Substitutions in an antibody Fv against a Serratia ATP-grasp domain-containing protein

The target is an ATP-grasp domain-containing protein from Serratia, or possibly one domain of it: MNEKLGIPLKVWNGIEFGSYIEIAQEVQSKSDDTKRWIALYALQKMTEEMKNSVHSYDFIKKSKDFMYCVVDFEIPIRIIEFNDGFDVGDAVNLKYFTADTEDELVSIFKKEGINPELFVPPWRCDYPT

The starting antibody Fv: VH: QVQLQESGPGLVKPSETLSLTCTVSGFSVRGKFLHWVRQAPGKGLEWLGVIYGEGFRRYNTPFTSRLTISVDTSKNQFSLKLSSVTAADTAVYYCAREYTYAIAHWGQGTLVTVSS VL: EIVLTQSPDFQSVTPKEKVTITCRASQSVGGSLHWYQQKPDQSPKLLIKHIEDSASGIPSRFSGSGSGTDFTLTINSLEAEDAATYYCQQHPNYPQTFGQGTKLEIK

Heavy- and light-chain residues carry the prefixes H: and L:, and target residues have none. Numbering runs sequentially along each chain, without an antibody scheme.

The site includes the stretch from F17 to E22, a helix and adjoining loops from T47 to S56, an acidic loop from N83 to D87, and the helix and tail from P122 to T129. All structures and binding outcomes here are computed predictions, untested by experiment. Each round alters the incumbent, the best design so far, and is compared with it.

1. What does H:G53M + L:S32T do to the starting design? Predicted affinity is far lower. Beforehand, H:G53 in CDR-H2 grazes S53 and H55, and L:S32 in CDR-L1 grazes S19. The variant cannot be placed reliably on the target, so its contacts are unknown. Methionine may lack room where glycine fits, but either substitution could be responsible.

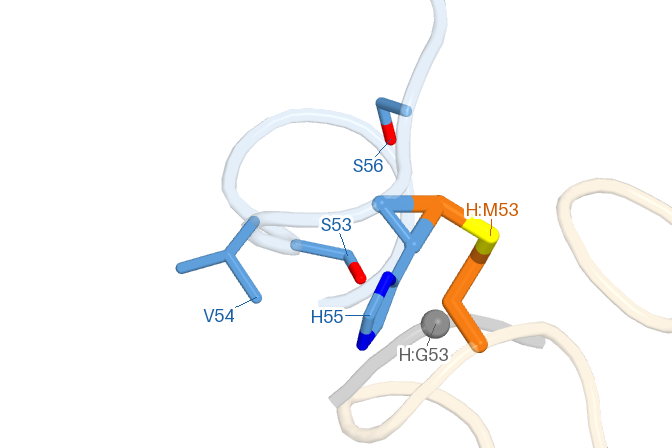
H:G53M is shown with target S53, V54, H55 and S56, the old side chain in gray, the new in orange and the target residues in blue. These views use one predicted model apiece and draw its polar contacts as dashes; the discussion ignores those that don't recur across predictions.

2. How does H:Y52L + H:T100H fare? It brings a large predicted gain and becomes the incumbent. Leucine rests against M50, as the tyrosine does. In CDR-H3, histidine keeps threonine's packing against P122 and W123, adds D126, and replaces a backbone hydrogen bond to T129 with a bond to the Y127 backbone. H:R97 shifts its hydrogen bond from G85 to T129, while H:G26 releases N83 and H:Y101 leaves W123. A ring that both packs and hydrogen-bonds plausibly suits the tail, though the leucine may share the credit.

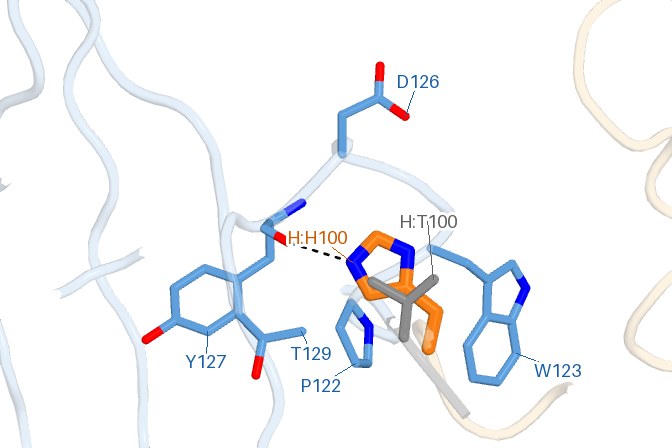
H:T100H is shown with target P122, W123, D126, Y127 and T129.

3. What follows from H:F33E + L:S32G? The pair is predicted to diminish binding and is dropped. H:F33 in CDR-H1 lies against M50 and L:S32 brushes S19, whereas neither replacement holds a steady contact. H:V2 also loses its backbone hydrogen bond to D84. A carboxylate is probably a poor partner for the hydrophobic methionine, although its effect is not isolated.

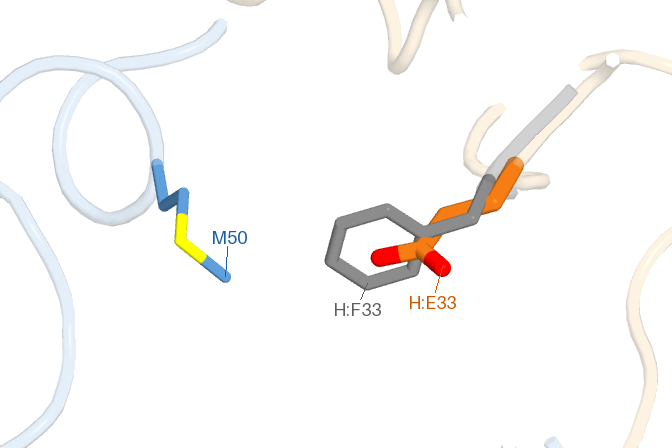
H:F33E appears beside target M50.

4. Does H:Y99K alter predicted affinity? It stays about level, and the incumbent remains. This CDR-H3 tyrosine hydrogen-bonds to the Y127 backbone, while lysine only skims D84, Y127 and T129. Hydrogen bonds from H:V2 to D84 and H:R30 to V54 also go, as does H:Y101 packing against P122, suggesting that these contacts are dispensable here.

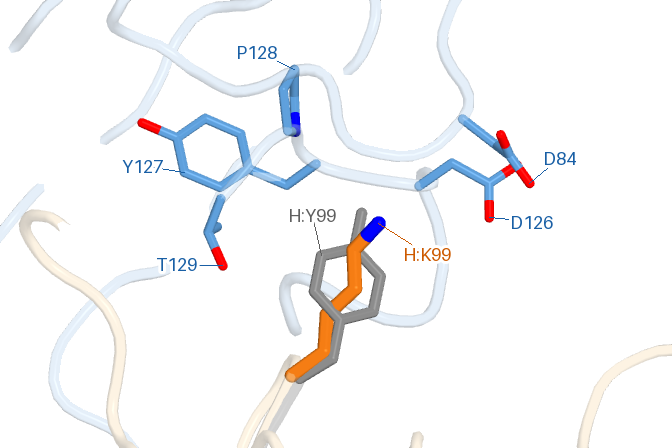
H:Y99K is drawn with target D84 and D126 to T129.

5. What comes of H:R30K + L:S32D? Predicted binding is essentially unchanged, and neither is kept. In CDR-H1, lysine retains arginine's contact with H55, giving up the hydrogen bond to the V54 backbone but also the close approach to positively charged K61. Those effects may offset each other. The aspartate loses serine's faint touch on S19, and H:R97 loses its bond to T129.

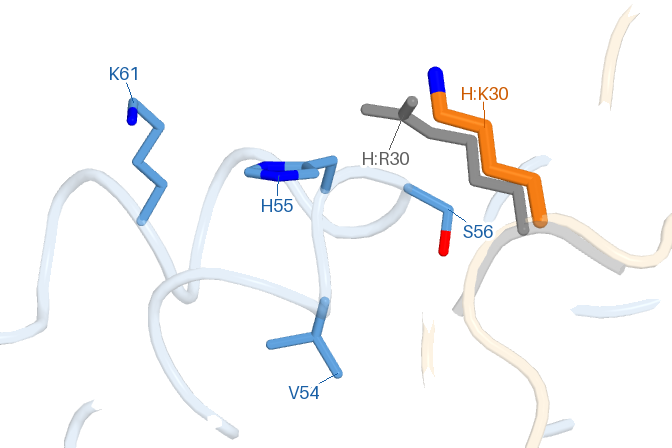
H:R30K appears with target V54, H55, S56 and K61.

6. How does H:Y99L compare with the incumbent? Predicted affinity is lower, so tyrosine stays. Leucine cannot make the side-chain hydrogen bond to Y127 and merely brushes T129. H:R30 loses V54, H:Y101 loses P122, and L:D53 stops packing against W123. Lysine sheds most of the same contacts in round 4 without a predicted penalty, so they do not fully explain this result.

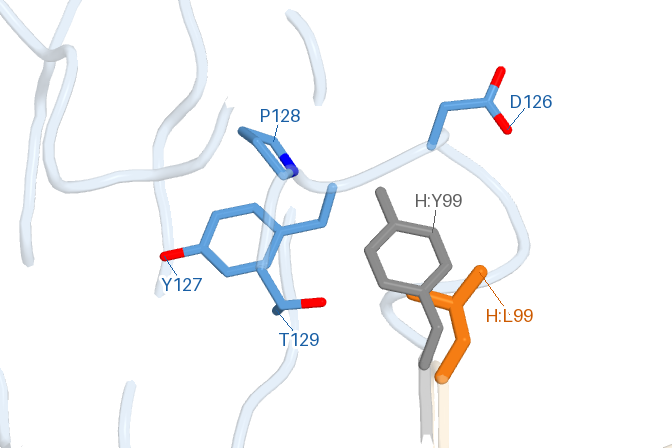
H:Y99L is shown with target D126, Y127, P128 and T129.

7. What is the effect of L:P92L? It is predicted to boost binding and is carried forward. Proline in CDR-L3 only skirts G18 and S19, whereas leucine reaches F17 and packs against it. Covering that aromatic side chain with a hydrophobic one likely outweighs the lost backbone hydrogen bond from H:V2 to D84.

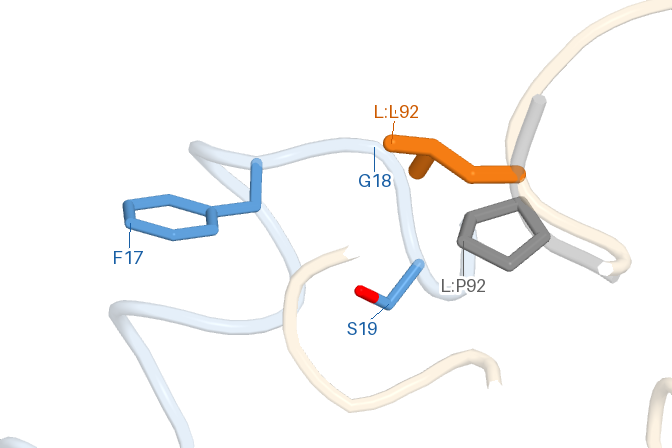
L:P92L is drawn with target F17, G18 and S19.

8. Where does H:G55S + L:D53G lead? The result is a predicted loss, and the incumbent stands. Serine in CDR-H2 turns glancing contacts into hydrogen bonds with S53 and the E49 backbone. Glycine in CDR-L2, however, removes aspartate's salt bridge to R124 and its hydrogen bond and packing with W123. Among other shifts, L:K49 leaves W123 and H:Y101 moves from P122 to W123. Losing the aspartate plausibly costs more than the serine adds.

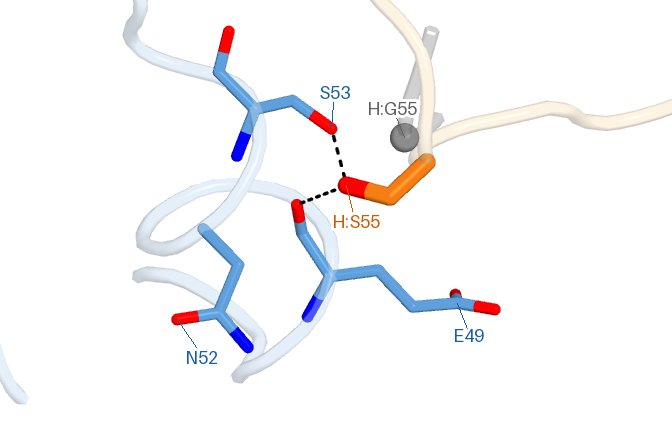
H:G55S appears with target E49, N52 and S53.

9. What does H:Y99K do now that L:L92 is present? Predicted affinity hardly moves, and lysine is not adopted. Here tyrosine only grazes D126, Y127 and T129. Lysine forms a salt bridge with D84, as does H:R97, while packing lapses between H:K32 and D87 and between H:Y101 and P122. The new charge pairs may only repay those losses and the cost of shedding water.

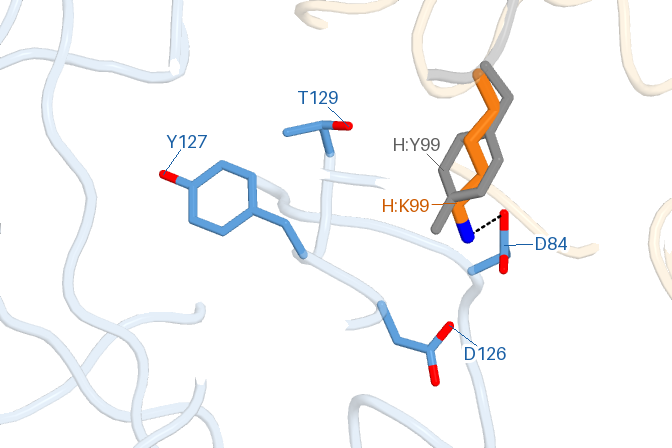
H:Y99K is shown with target D84, D126, Y127 and T129.

10. How does the interface respond to L:H50W? Binding is predicted to diminish, so histidine stays. This CDR-L2 histidine sits against W123. Tryptophan keeps that contact and extends to S19 and Y20, but H:Y101 loses P122. The larger ring may disturb its neighbours, though the contacts offer no clear explanation.

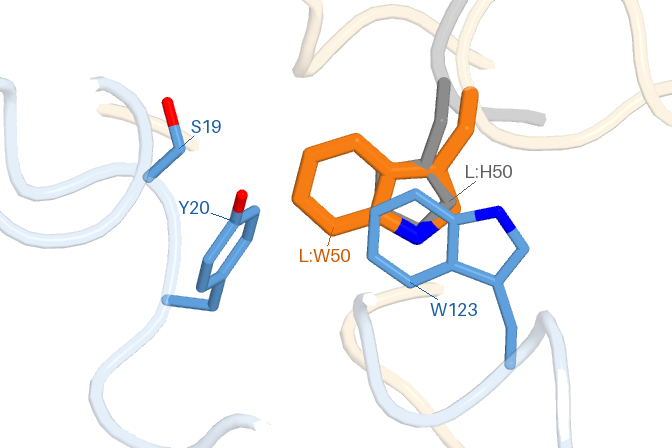
L:H50W is drawn with target S19, Y20 and W123.

11. What happens with H:R30T + L:H50K? A large predicted loss rules the pair out. In the incumbent, H:R30 lies against H55 and L:H50 against W123, but the variant yields no dependable bound structure. Lysine may be a poor replacement for a ring beside W123, especially with positive R124 next door, but this round cannot separate the substitutions.

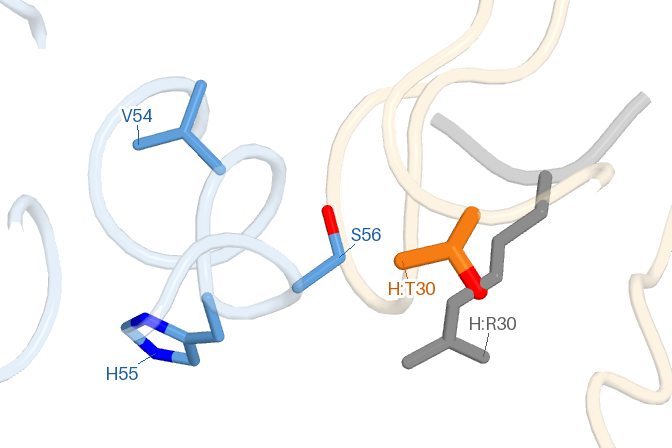
H:R30T appears with target V54, H55 and S56.

12. How does H:F27H + H:H100M turn out? Predicted affinity is much lower, and both are discarded. H:H27 keeps phenylalanine's contact with G85 and adds a hydrogen bond to the F86 backbone. Methionine packs along P122, W123, D126 and Y127 but lacks histidine's hydrogen bond to Y127. That missing bond may matter, as may the packing lost between H:F33 and M50 and between H:K32 and T129.

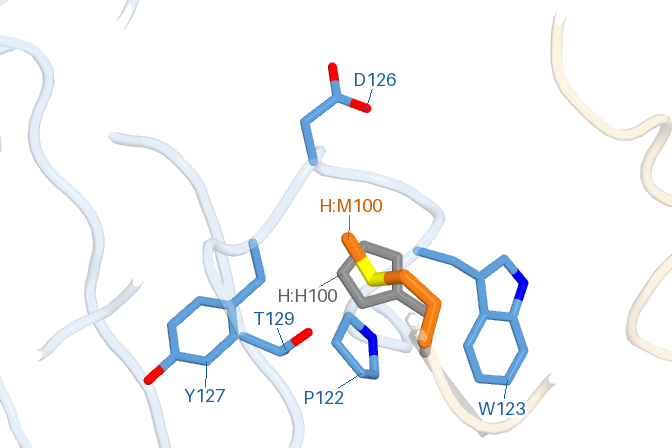
H:H100M is shown with target P122, W123, D126, Y127 and T129.

13. And what of H:G26N + H:H100F? It is predicted to diminish binding sharply and is set aside. Asparagine loses glycine's backbone-to-backbone hydrogen bond with G85. Phenylalanine contacts E22, P122, W123, Y127 and T129, yet leaves D126 and cannot supply the hydrogen bond to Y127. H:F27, H:K32 and H:Y101 lose packing against G85, D87 and E22, respectively. Hydrophobic bulk seems not to replace H:H100, although a second substitution clouds both this round and round 12.

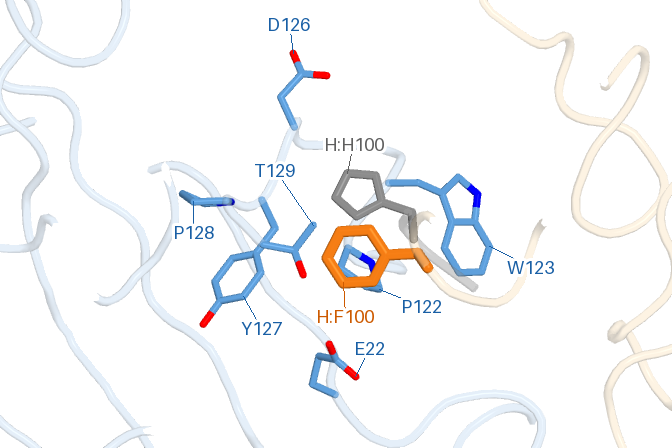
H:H100F is drawn with target E22, P122, W123 and D126 to T129.

14. What does L:G31I do? Predicted affinity is higher, and this variant becomes the incumbent. Glycine in CDR-L1 scarcely reaches S19, while isoleucine nestles against S19, Y20 and W123 with no contact lost elsewhere. Its branched hydrophobic side chain probably fills vacant space beside the aromatic rings.

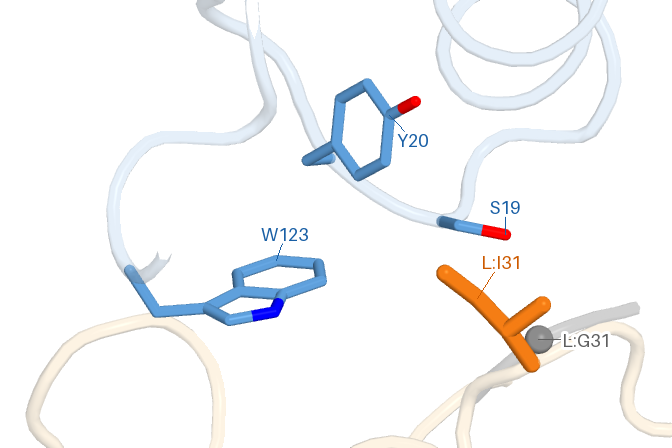
L:G31I appears with target S19, Y20 and W123.

15. How does H:Y99K + L:I31K compare? It gives a predicted loss and is not kept. H:K99 retains only a faint touch on T129 from tyrosine's loose contact with the tail. L:K31 abandons the packing against S19, Y20 and W123 and puts a positive charge near R124. Since H:Y99K alone is about neutral in earlier incumbents, the light-chain lysine is the likelier cause.

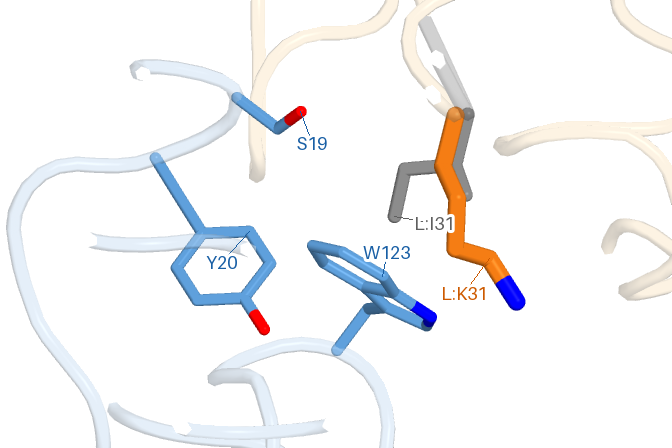
L:I31K is shown with target S19, Y20 and W123.

16. What does H:R30T do alone? Predicted binding is about the same, and arginine stays. Arginine lies against H55 and S56; threonine keeps only H55, while H:V2 regains its backbone hydrogen bond to D84. This tolerance points toward L:H50K as the trouble in round 11, although the incumbent has since changed.

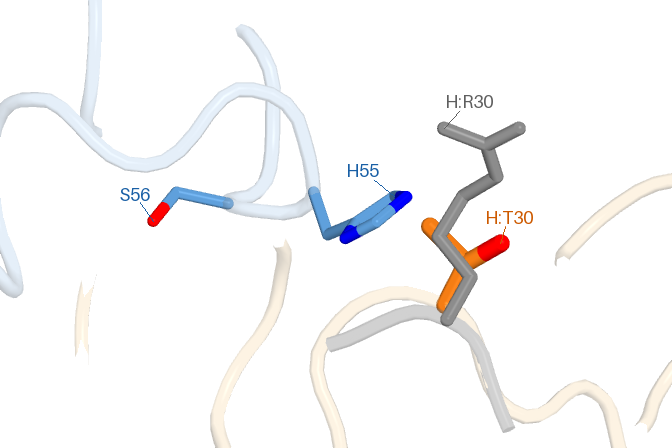
H:R30T is drawn with target H55 and S56.

The best design overall carries H:Y52L + H:T100H + L:G31I + L:P92L, with a confidently modelled interface and far higher predicted affinity than the start: VH: QVQLQESGPGLVKPSETLSLTCTVSGFSVRGKFLHWVRQAPGKGLEWLGVILGEGFRRYNTPFTSRLTISVDTSKNQFSLKLSSVTAADTAVYYCAREYHYAIAHWGQGTLVTVSS VL: EIVLTQSPDFQSVTPKEKVTITCRASQSVGISLHWYQQKPDQSPKLLIKHIEDSASGIPSRFSGSGSGTDFTLTINSLEAEDAATYYCQQHLNYPQTFGQGTKLEIK

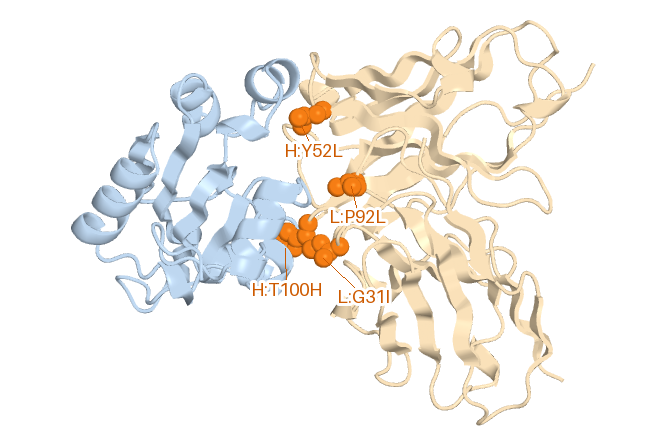
The final complex shows the target in pale blue and the binder in pale orange, with side chains that differ from the start as orange spheres.

Against this target, the predictions favor hydrophobic side chains on its nonpolar patches: L:I31 against Y20 and W123, L:L92 against F17, and H:F33, H:L52 and H:F56 around M50. In CDR-H3 they favor rings that also hydrogen-bond, with H:H100 reaching the Y127 backbone and H:Y101 reaching I21 and E22. Complementary charges complete the modelled interface, pairing L:E52 and L:D53 with R124, H:K32 with D87, and H:R58 with E49. Several of these positions are never varied, so their importance rests on contacts alone.

The predictions tolerate lysine or threonine in place of H:R30, and lysine, but not leucine, in place of H:Y99. They favor keeping L:H50 over tryptophan and probably over lysine. On the less certain evidence of paired substitutions, they also favor retaining H:G26, H:G53 and L:D53, and avoiding an acid beside M50, a positive charge near R124, or a purely hydrophobic replacement for H:H100.